Designing a minibinder for bacterial peptide deformylase

This site poses a mixed chemical problem: hydrophobic patches lie among lysines, arginines and exposed backbone, so a partner has to cover greasy surface while satisfying the polar groups beside it. The target is bacterial peptide deformylase, which removes the formyl group from newly made proteins.

Target sequence: MAILPILQFPDPRLKEKSAPVTGVTAGVSAFIDDLLETMRAFPGCVGIAAPQIGNQSRIVAVDVSVHRRGGQEENHGLLVLVNPEILAMGGKQLVREGCMSVPDYTANVQRAQWVLVDALSREGKQVILEAIGFEAVAIQHEVDHLDGYLFLDRVSSIKTDLFRRKRYR

Starting binder, a 66-residue design with two helices and a long tail loop: QTRREEREDLAEQLYELNRLWSYYVKQGASQKLINEVVEKMKKVMKKLVPVLLDDGETDDGVDYYL

Computed backbone of the complex, before any changes:
Amino acid sequence: MAILPILQFPDPRLKEKSAPVTGVTAGVSAFIDDLLETMRAFPGCVGIAAPQIGNQSRIVAVDVSVHRRGGQEENHGLLVLVNPEILAMGGKQLVREGCMSVPDYTANVQRAQWVLVDALSREGKQVILEAIGFEAVAIQHEVDHLDGYLFLDRVSSIKTDLFRRKRYR
Amino acid sequence: QTRREEREDLAEQLYELNRLWSYYVKQGASQKLINEVVEKMKKVMKKLVPVLLDDGETDDGVDYYL
């Protein structure tokens, strides 16, 4: 297992569409281990997508339970979603987003309040789940990476809703 | 130009360059065109980041990454 480098905006690989995998093979499972180790290496990281570490596969991980922002709401803990597809979504919420691939900025972004997701688990089994609130935001953010979107593409108003990210340490 | 006008102008420039960058990458434009947009984006970012408001100016900052 390894902690892999995070690709940084404006690296053009962040804009490429990721391809589905055919199944959770041993190779895919080994990559998922690296994805999770990378996510856990960054305090406050509640989500990561494969393209952020240079793998153009449709694989994401989300765990909002580890942060107070999402841990007090209904959530699923650690989610590994392979070939995720958002089947339905609704509602509106405005959330301040930040991303390891866009370290200099945060922004207000409007997202759906809930999502219905179809994916394979890391065990290769189909799962269909509903996510709400901050977990729903995290899933939409990570699925966007798979389609080559950054939160910068979705800022509510670029003139008023883009901020310099405060550096914590 | 006021500080606010400078910030808003630079933010709009980054927004437009980000849209062009996205279009070029998704359409398979030449590496030369992509590199040119990326270099312009980096120049705008260098000017914009110092003049942005902090993410915690009216509240606590964001201490999570999505």

All structures and binding changes here come from computer prediction, not measurement. Each round mutates the reference, meaning the best design so far. Mutated residues belong to the binder, and the partners they contact belong to the target.

Problem: Do methionine 41 to asparagine and valine 51 to threonine improve binding?

Solution: No, predicted binding is far worse. In the second helix, Met41 covers Phe9 and Pro10, while Asn41 reaches only Phe9. Position 51 just grazes Arg164 either way. A polar amide probably suits the hydrophobic patch poorly, though either mutation could contribute.

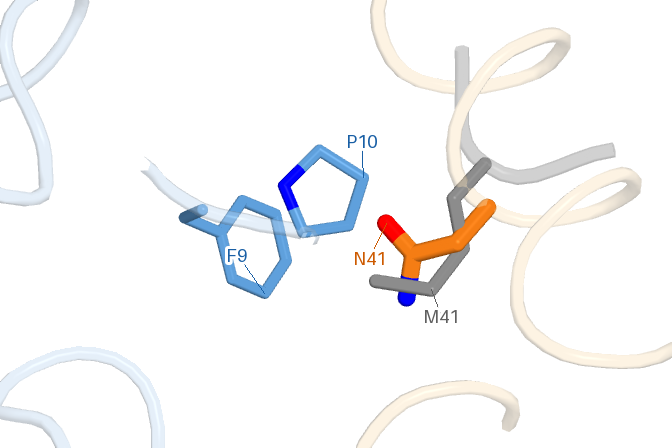
Methionine 41 to asparagine beside Phe9 and Pro10, with the old side chain gray, the new one orange and target residues blue. Here and below, any dashes link polar atoms that lie close in one sampled model; the discussion ignores those that don't recur across predictions.

Problem: Sort aspartate 55 to tryptophan with aspartate 63 to valine: stronger, weaker or unchanged?

Solution: Much weaker, by prediction. In the tail, Trp55 reaches Phe163 and Arg96 but gives up the aspartate's hydrogen bonds to the Arg164 and Lys166 backbone. Val63 loses the hydrogen bond to His67. The new hydrophobic contacts apparently cannot repay these losses.

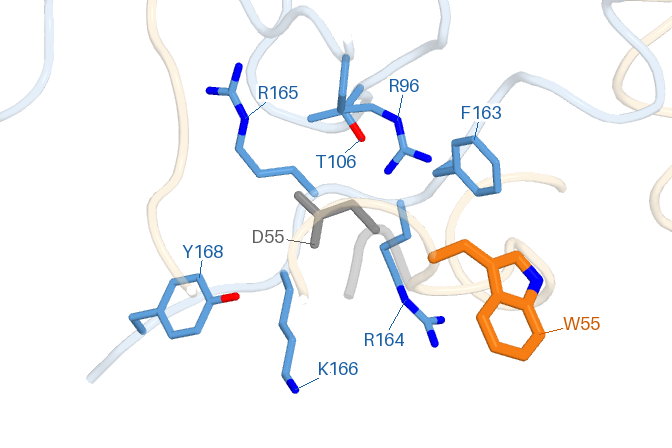
Aspartate 55 to tryptophan, with target Arg96, Thr106 and Phe163 through Lys166.

Problem: Which binds more strongly, the reference or serine 22 to asparagine with methionine 45 to tyrosine?

Solution: The reference, by a wide computed margin. Asn22 in the first helix adds a hydrogen bond to Asp153, and Tyr45 in the second adds contact with Asp104. However, the binder's Leu14, Trp21 and Val25 each lose a partner, suggesting that the larger side chains unseat the first helix.

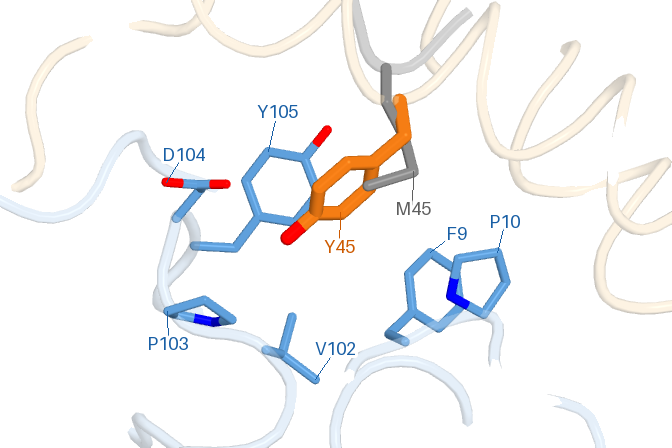
Methionine 45 to tyrosine near target Phe9, Asp104 and Tyr105.

Problem: Could asparagine 18 to histidine with aspartate 63 to asparagine give the target a stronger partner?

Solution: No, a weaker one is predicted. His18 in the first helix still bonds to Asp153, and Asn63 still bonds to His67. Both even add contacts. Losing the tail's negative charge may matter, but the contacts offer no clear explanation.

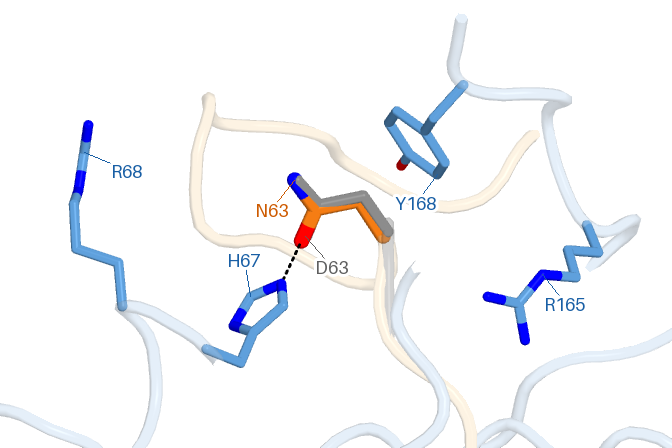
Aspartate 63 to asparagine near target His67, Arg68 and Arg165.

Problem: How should tyrosine 15 to arginine with tyrosine 65 to leucine rank?

Solution: Level with the reference in the prediction, so neither is kept. Arg15 in the first helix still rests against Ile158. Near the tail's tip, Leu65 retains backbone bonds to Gly44 and Val46 and contact with Cys45, Cys99 and Met100. Neither ring seems essential.

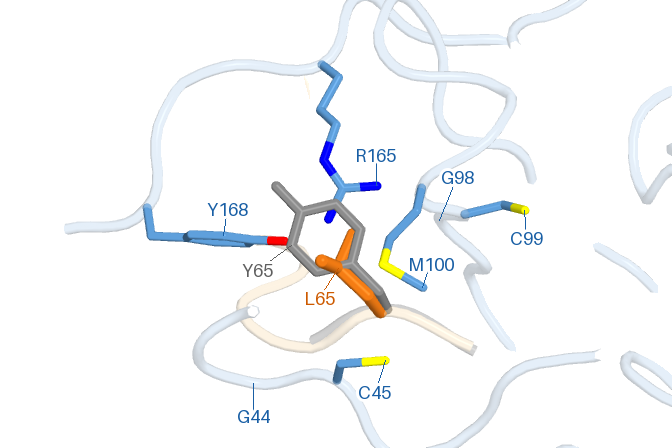
Tyrosine 65 to leucine among target Gly44, Cys45, Cys99 and Met100.

Problem: Leucine 53 to valine with aspartate 59 to glycine: good or bad for binding?

Solution: Good, since predicted affinity rises, and this becomes the reference. Val53 keeps the tail's backbone bond to Arg164 and adds contact with Phe163. Position 59 has no lasting partner before or after, but the binder's Asp60 now forms a salt bridge with Arg96. Glycine's flexibility may allow this, though the credit cannot be divided.

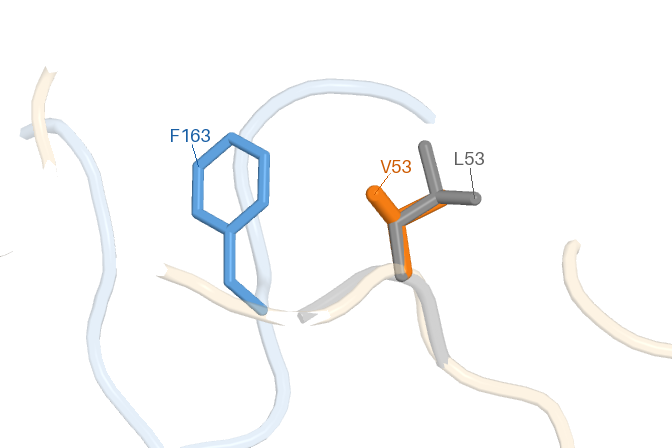
Leucine 53 to valine beside target Phe163.

Problem: Do valine 53 to tyrosine and aspartate 55 to leucine improve binding?

Solution: No, modelled binding falls sharply. In the current reference, Asp55 forms a salt bridge with Arg96 and hydrogen bonds with Thr106 and the Arg164 backbone. Leu55 holds none of these. Tyr53 touches Arg164 but loses both its backbone bond and Phe163. This stretch of tail appears to lose its anchoring.

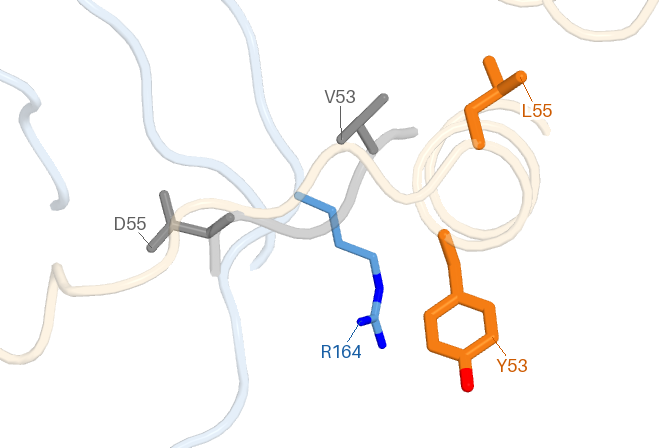
Aspartate 55 to leucine and valine 53 to tyrosine near target Arg164, with the old binder laid onto the new pose.

Problem: Sort alanine 11 to serine with valine 53 to serine: stronger, weaker or unchanged?

Solution: Weaker, by prediction. Ser53 keeps the backbone bond to Arg164 but leaves Phe163. Ser11 in the first helix still meets Ile158, now setting a hydroxyl against hydrocarbon, a plausible cost.

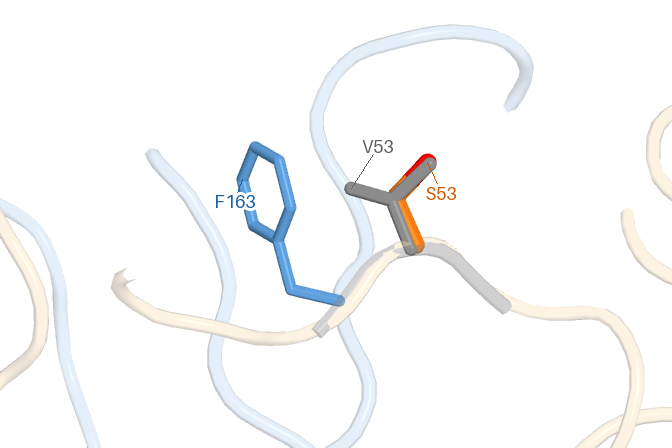
Valine 53 to serine beside target Phe163.

Problem: Which binds more strongly, the reference or glutamate 8 to serine with leucine 52 to glutamine?

Solution: The reference is predicted to be far stronger, and the variant cannot be placed reliably, so its contacts are unknown. In the reference, Glu8 of the first helix lies against Lys159, and Leu52 starts the tail among Tyr105, Leu162, Phe163 and Arg164. Glutamine probably suits that largely hydrophobic cluster poorly.

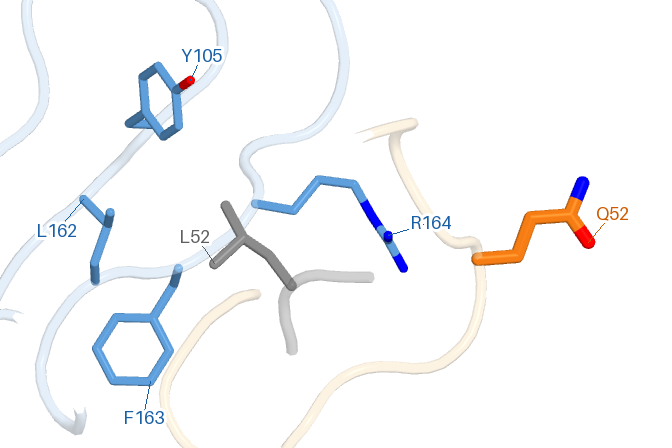
Leucine 52 to glutamine, laid onto the earlier pose, among target Tyr105, Leu162, Phe163 and Arg164.

Problem: Could aspartate 55 to isoleucine with valine 62 to alanine give the target a stronger partner?

Solution: No, a far weaker one is expected. Ala62 preserves the tail's contacts with Arg96 and Arg165, whereas Ile55 has no lasting partner. The binder's Val49 and Pro50 also lose backbone bonds to Arg164. Suspicion again falls on removing the aspartate.

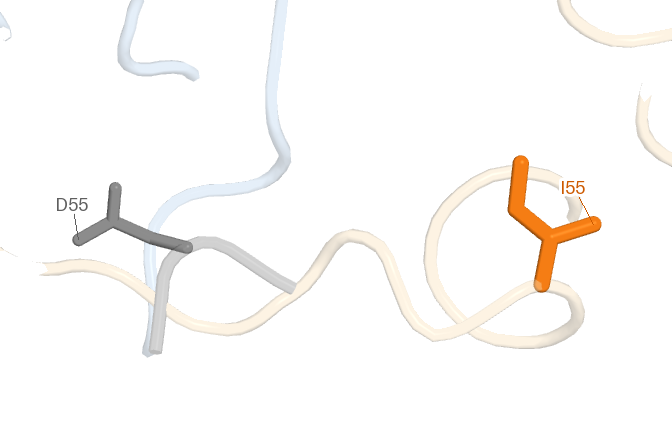
Aspartate 55 to isoleucine, with the old binder laid onto the new pose and no target residue close enough to draw.

Problem: How should methionine 41 to valine with valine 53 to serine rank?

Solution: About level in the prediction, so the reference stays. Val41 covers both Phe9 and Pro10, as asparagine did not. Ser53 again leaves Phe163, so that contact seems dispensable here. This hints that Ser11 contributed to the earlier decline.

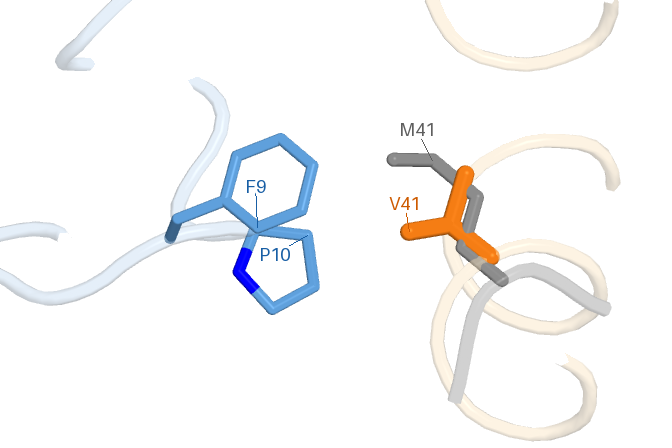
Methionine 41 to valine beside target Phe9 and Pro10.

Problem: Lysine 26 to arginine with valine 49 to alanine: good or bad for binding?

Solution: Neither, as computed binding holds steady and the reference stays. Late in the first helix, Arg26 bonds to the Gly148 backbone instead of Lys15 and Asp147. It gains Tyr149 but sits near the like charge of Lys15. In the second helix, Ala49 sheds contact with Asp104 and Tyr105 while keeping its backbone bond to Arg164. Gains and losses may cancel.

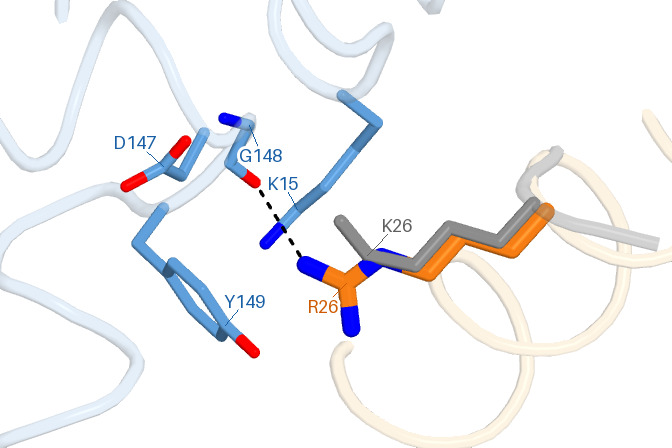
Lysine 26 to arginine near target Lys15, Asp147, Gly148 and Tyr149.

Problem: Do lysine 26 to arginine and valine 51 to threonine improve binding?

Solution: No, predicted binding is worse. Arg26 sits much as before, also bonding to Asp147, and the binder's Glu12 loses its salt bridge with Lys159. Thr51 now appears in two weaker variants despite hardly meeting the target. It might disturb the second helix's end, but its contacts do not explain the drop.

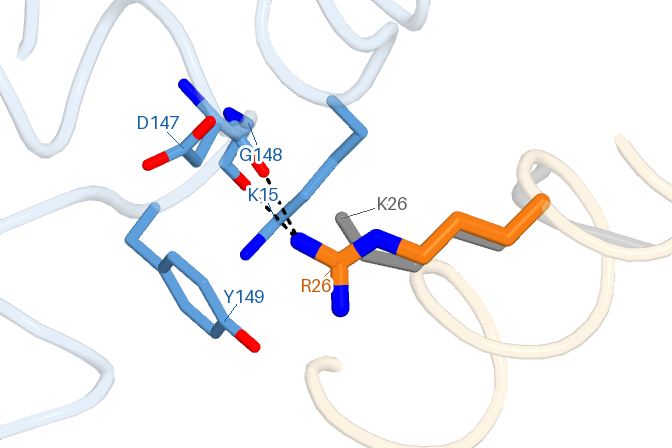
Lysine 26 to arginine with target Lys15 and Asp147 through Tyr149.

Problem: Sort aspartate 63 to arginine with tyrosine 64 to methionine: stronger, weaker or unchanged?

Solution: Much weaker, by prediction. The tail rearranges, with Met64 leaving His67 and Arg69 for Val95, Val137 and Ala138 while keeping Phe134. Arg63 brings positive charge against Arg96. Repulsion and the lost ring may outweigh the new packing.

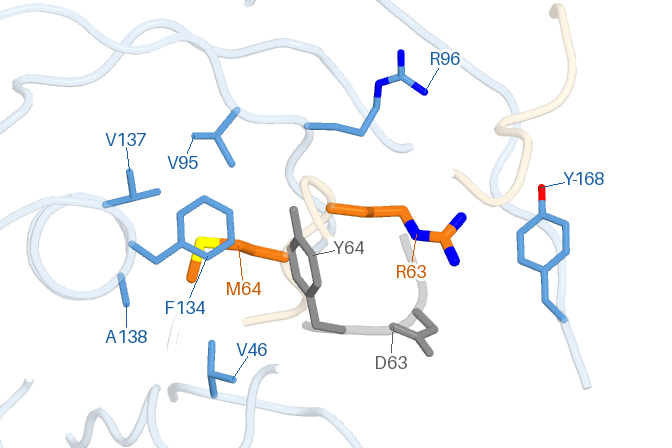
Tyrosine 64 to methionine and aspartate 63 to arginine near target Val95, Arg96 and Phe134, with the old binder laid onto the new pose.

Problem: Which binds more strongly, the reference or leucine 48 to isoleucine with proline 50 to glutamate?

Solution: The reference, by a large predicted margin. Ile48 makes fuller contact with Tyr105, but the binder's Val49 loses that partner, and Glu50 lacks the proline's backbone bond to Arg164. The shape of the second helix's end may matter more than a complementary charge.

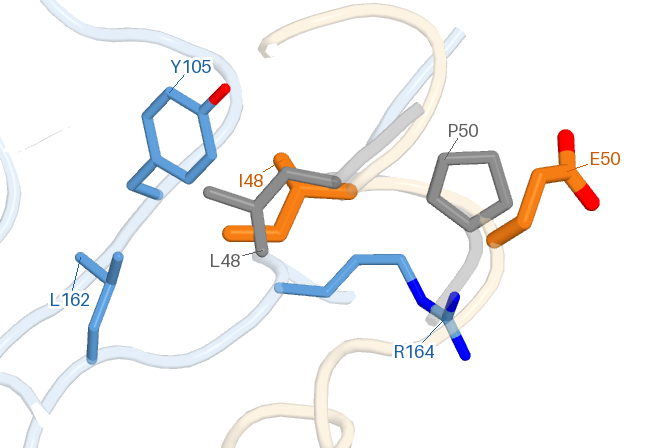
Leucine 48 to isoleucine and proline 50 to glutamate near target Tyr105, Leu162 and Arg164.

Problem: Could alanine 11 to valine with tryptophan 21 to leucine give the target a stronger partner?

Solution: Yes, a stronger one is predicted, and it becomes the reference. Val11 offers Ile158 more hydrocarbon. Leu21 keeps only Pro10 and Lys15 from the tryptophan's broad footprint, but the binder's Leu14 now reaches Phe9 and its Tyr15 bonds to the Leu152 backbone. Together, the mutations may let the first helix settle better.

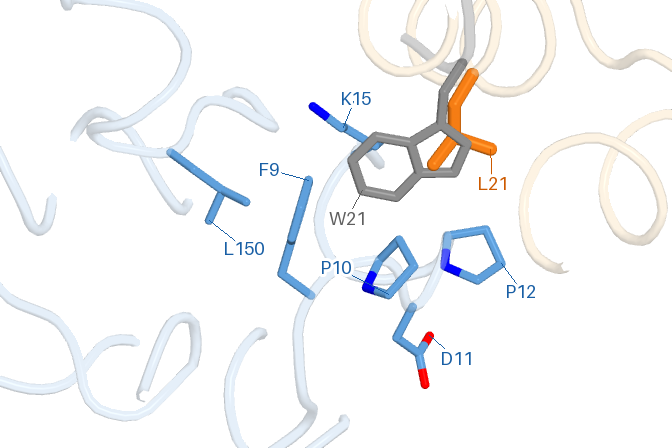
Tryptophan 21 to leucine near target Phe9, Pro10, Pro12 and Lys15.

Problem: How should leucine 52 to histidine with tyrosine 65 to phenylalanine rank?

Solution: Below the reference in predicted binding, so neither is kept. His52 retains Arg164 but loses Tyr105, Leu162 and Phe163. Phe65 keeps its backbone bonds and loses only Cys45. Since a variant carrying Leu65 held level, the polar residue at 52 is the likelier cause.

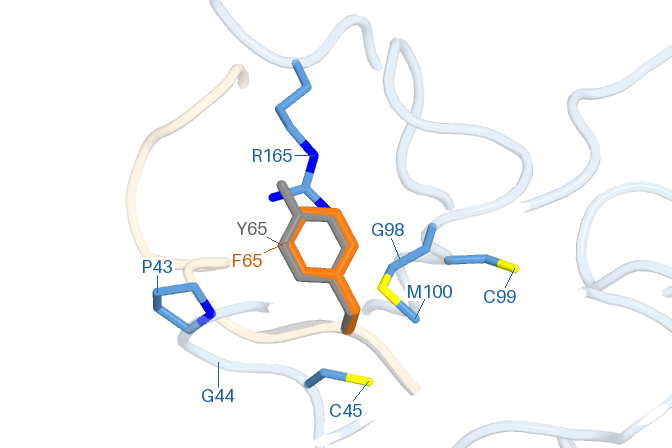
Tyrosine 65 to phenylalanine near target Gly44, Cys45, Cys99 and Met100.

The best design carries alanine 11 to valine, tryptophan 21 to leucine, leucine 53 to valine and aspartate 59 to glycine. Its interface is modelled with confidence, and it is predicted to bind far better than the start.

Final sequence: QTRREEREDLVEQLYELNRLLSYYVKQGASQKLINEVVEKMKKVMKKLVPVLVDDGETGDGVDYYL

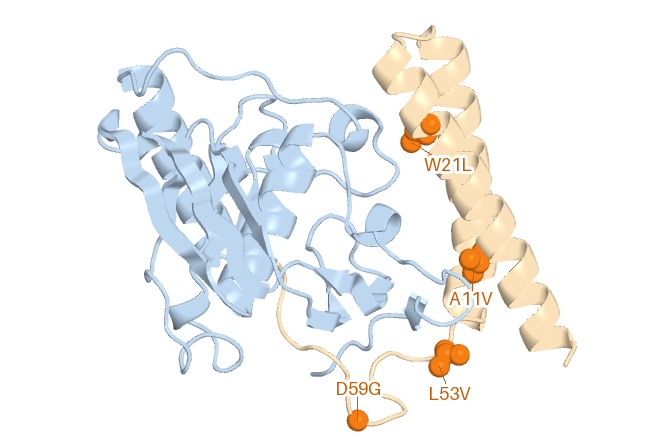
The final complex, with the target pale blue, the binder pale orange and the changed side chains as orange spheres.

Because mutations came in pairs, preferences at single positions remain inferences. On the binder's helices, the predictions favor modest hydrophobic side chains: valine at 11 against target Ile158, leucine at 21 against Pro10, and methionine or valine at 41 over Phe9 and Pro10. In the tail, they favor Leu52 in the target's Tyr105, Leu162 and Phe163 cluster, Val53 paired with the Arg164 backbone, and flexible Gly59. The binder's Asp55 and Asp60 balance target Arg96, while its Asp63 bonds to His67. Binder residues 64 to 66 hold the tip through backbone bonds and packing, with 65 accepting tyrosine or leucine.

The predictions argue against polar side chains at binder positions 11, 41, 51 and 52, hydrophobic replacements for Asp55, and removing the charge at 63. They also counsel caution with extra bulk at 45 or 53 and with replacing Pro50 or Tyr64.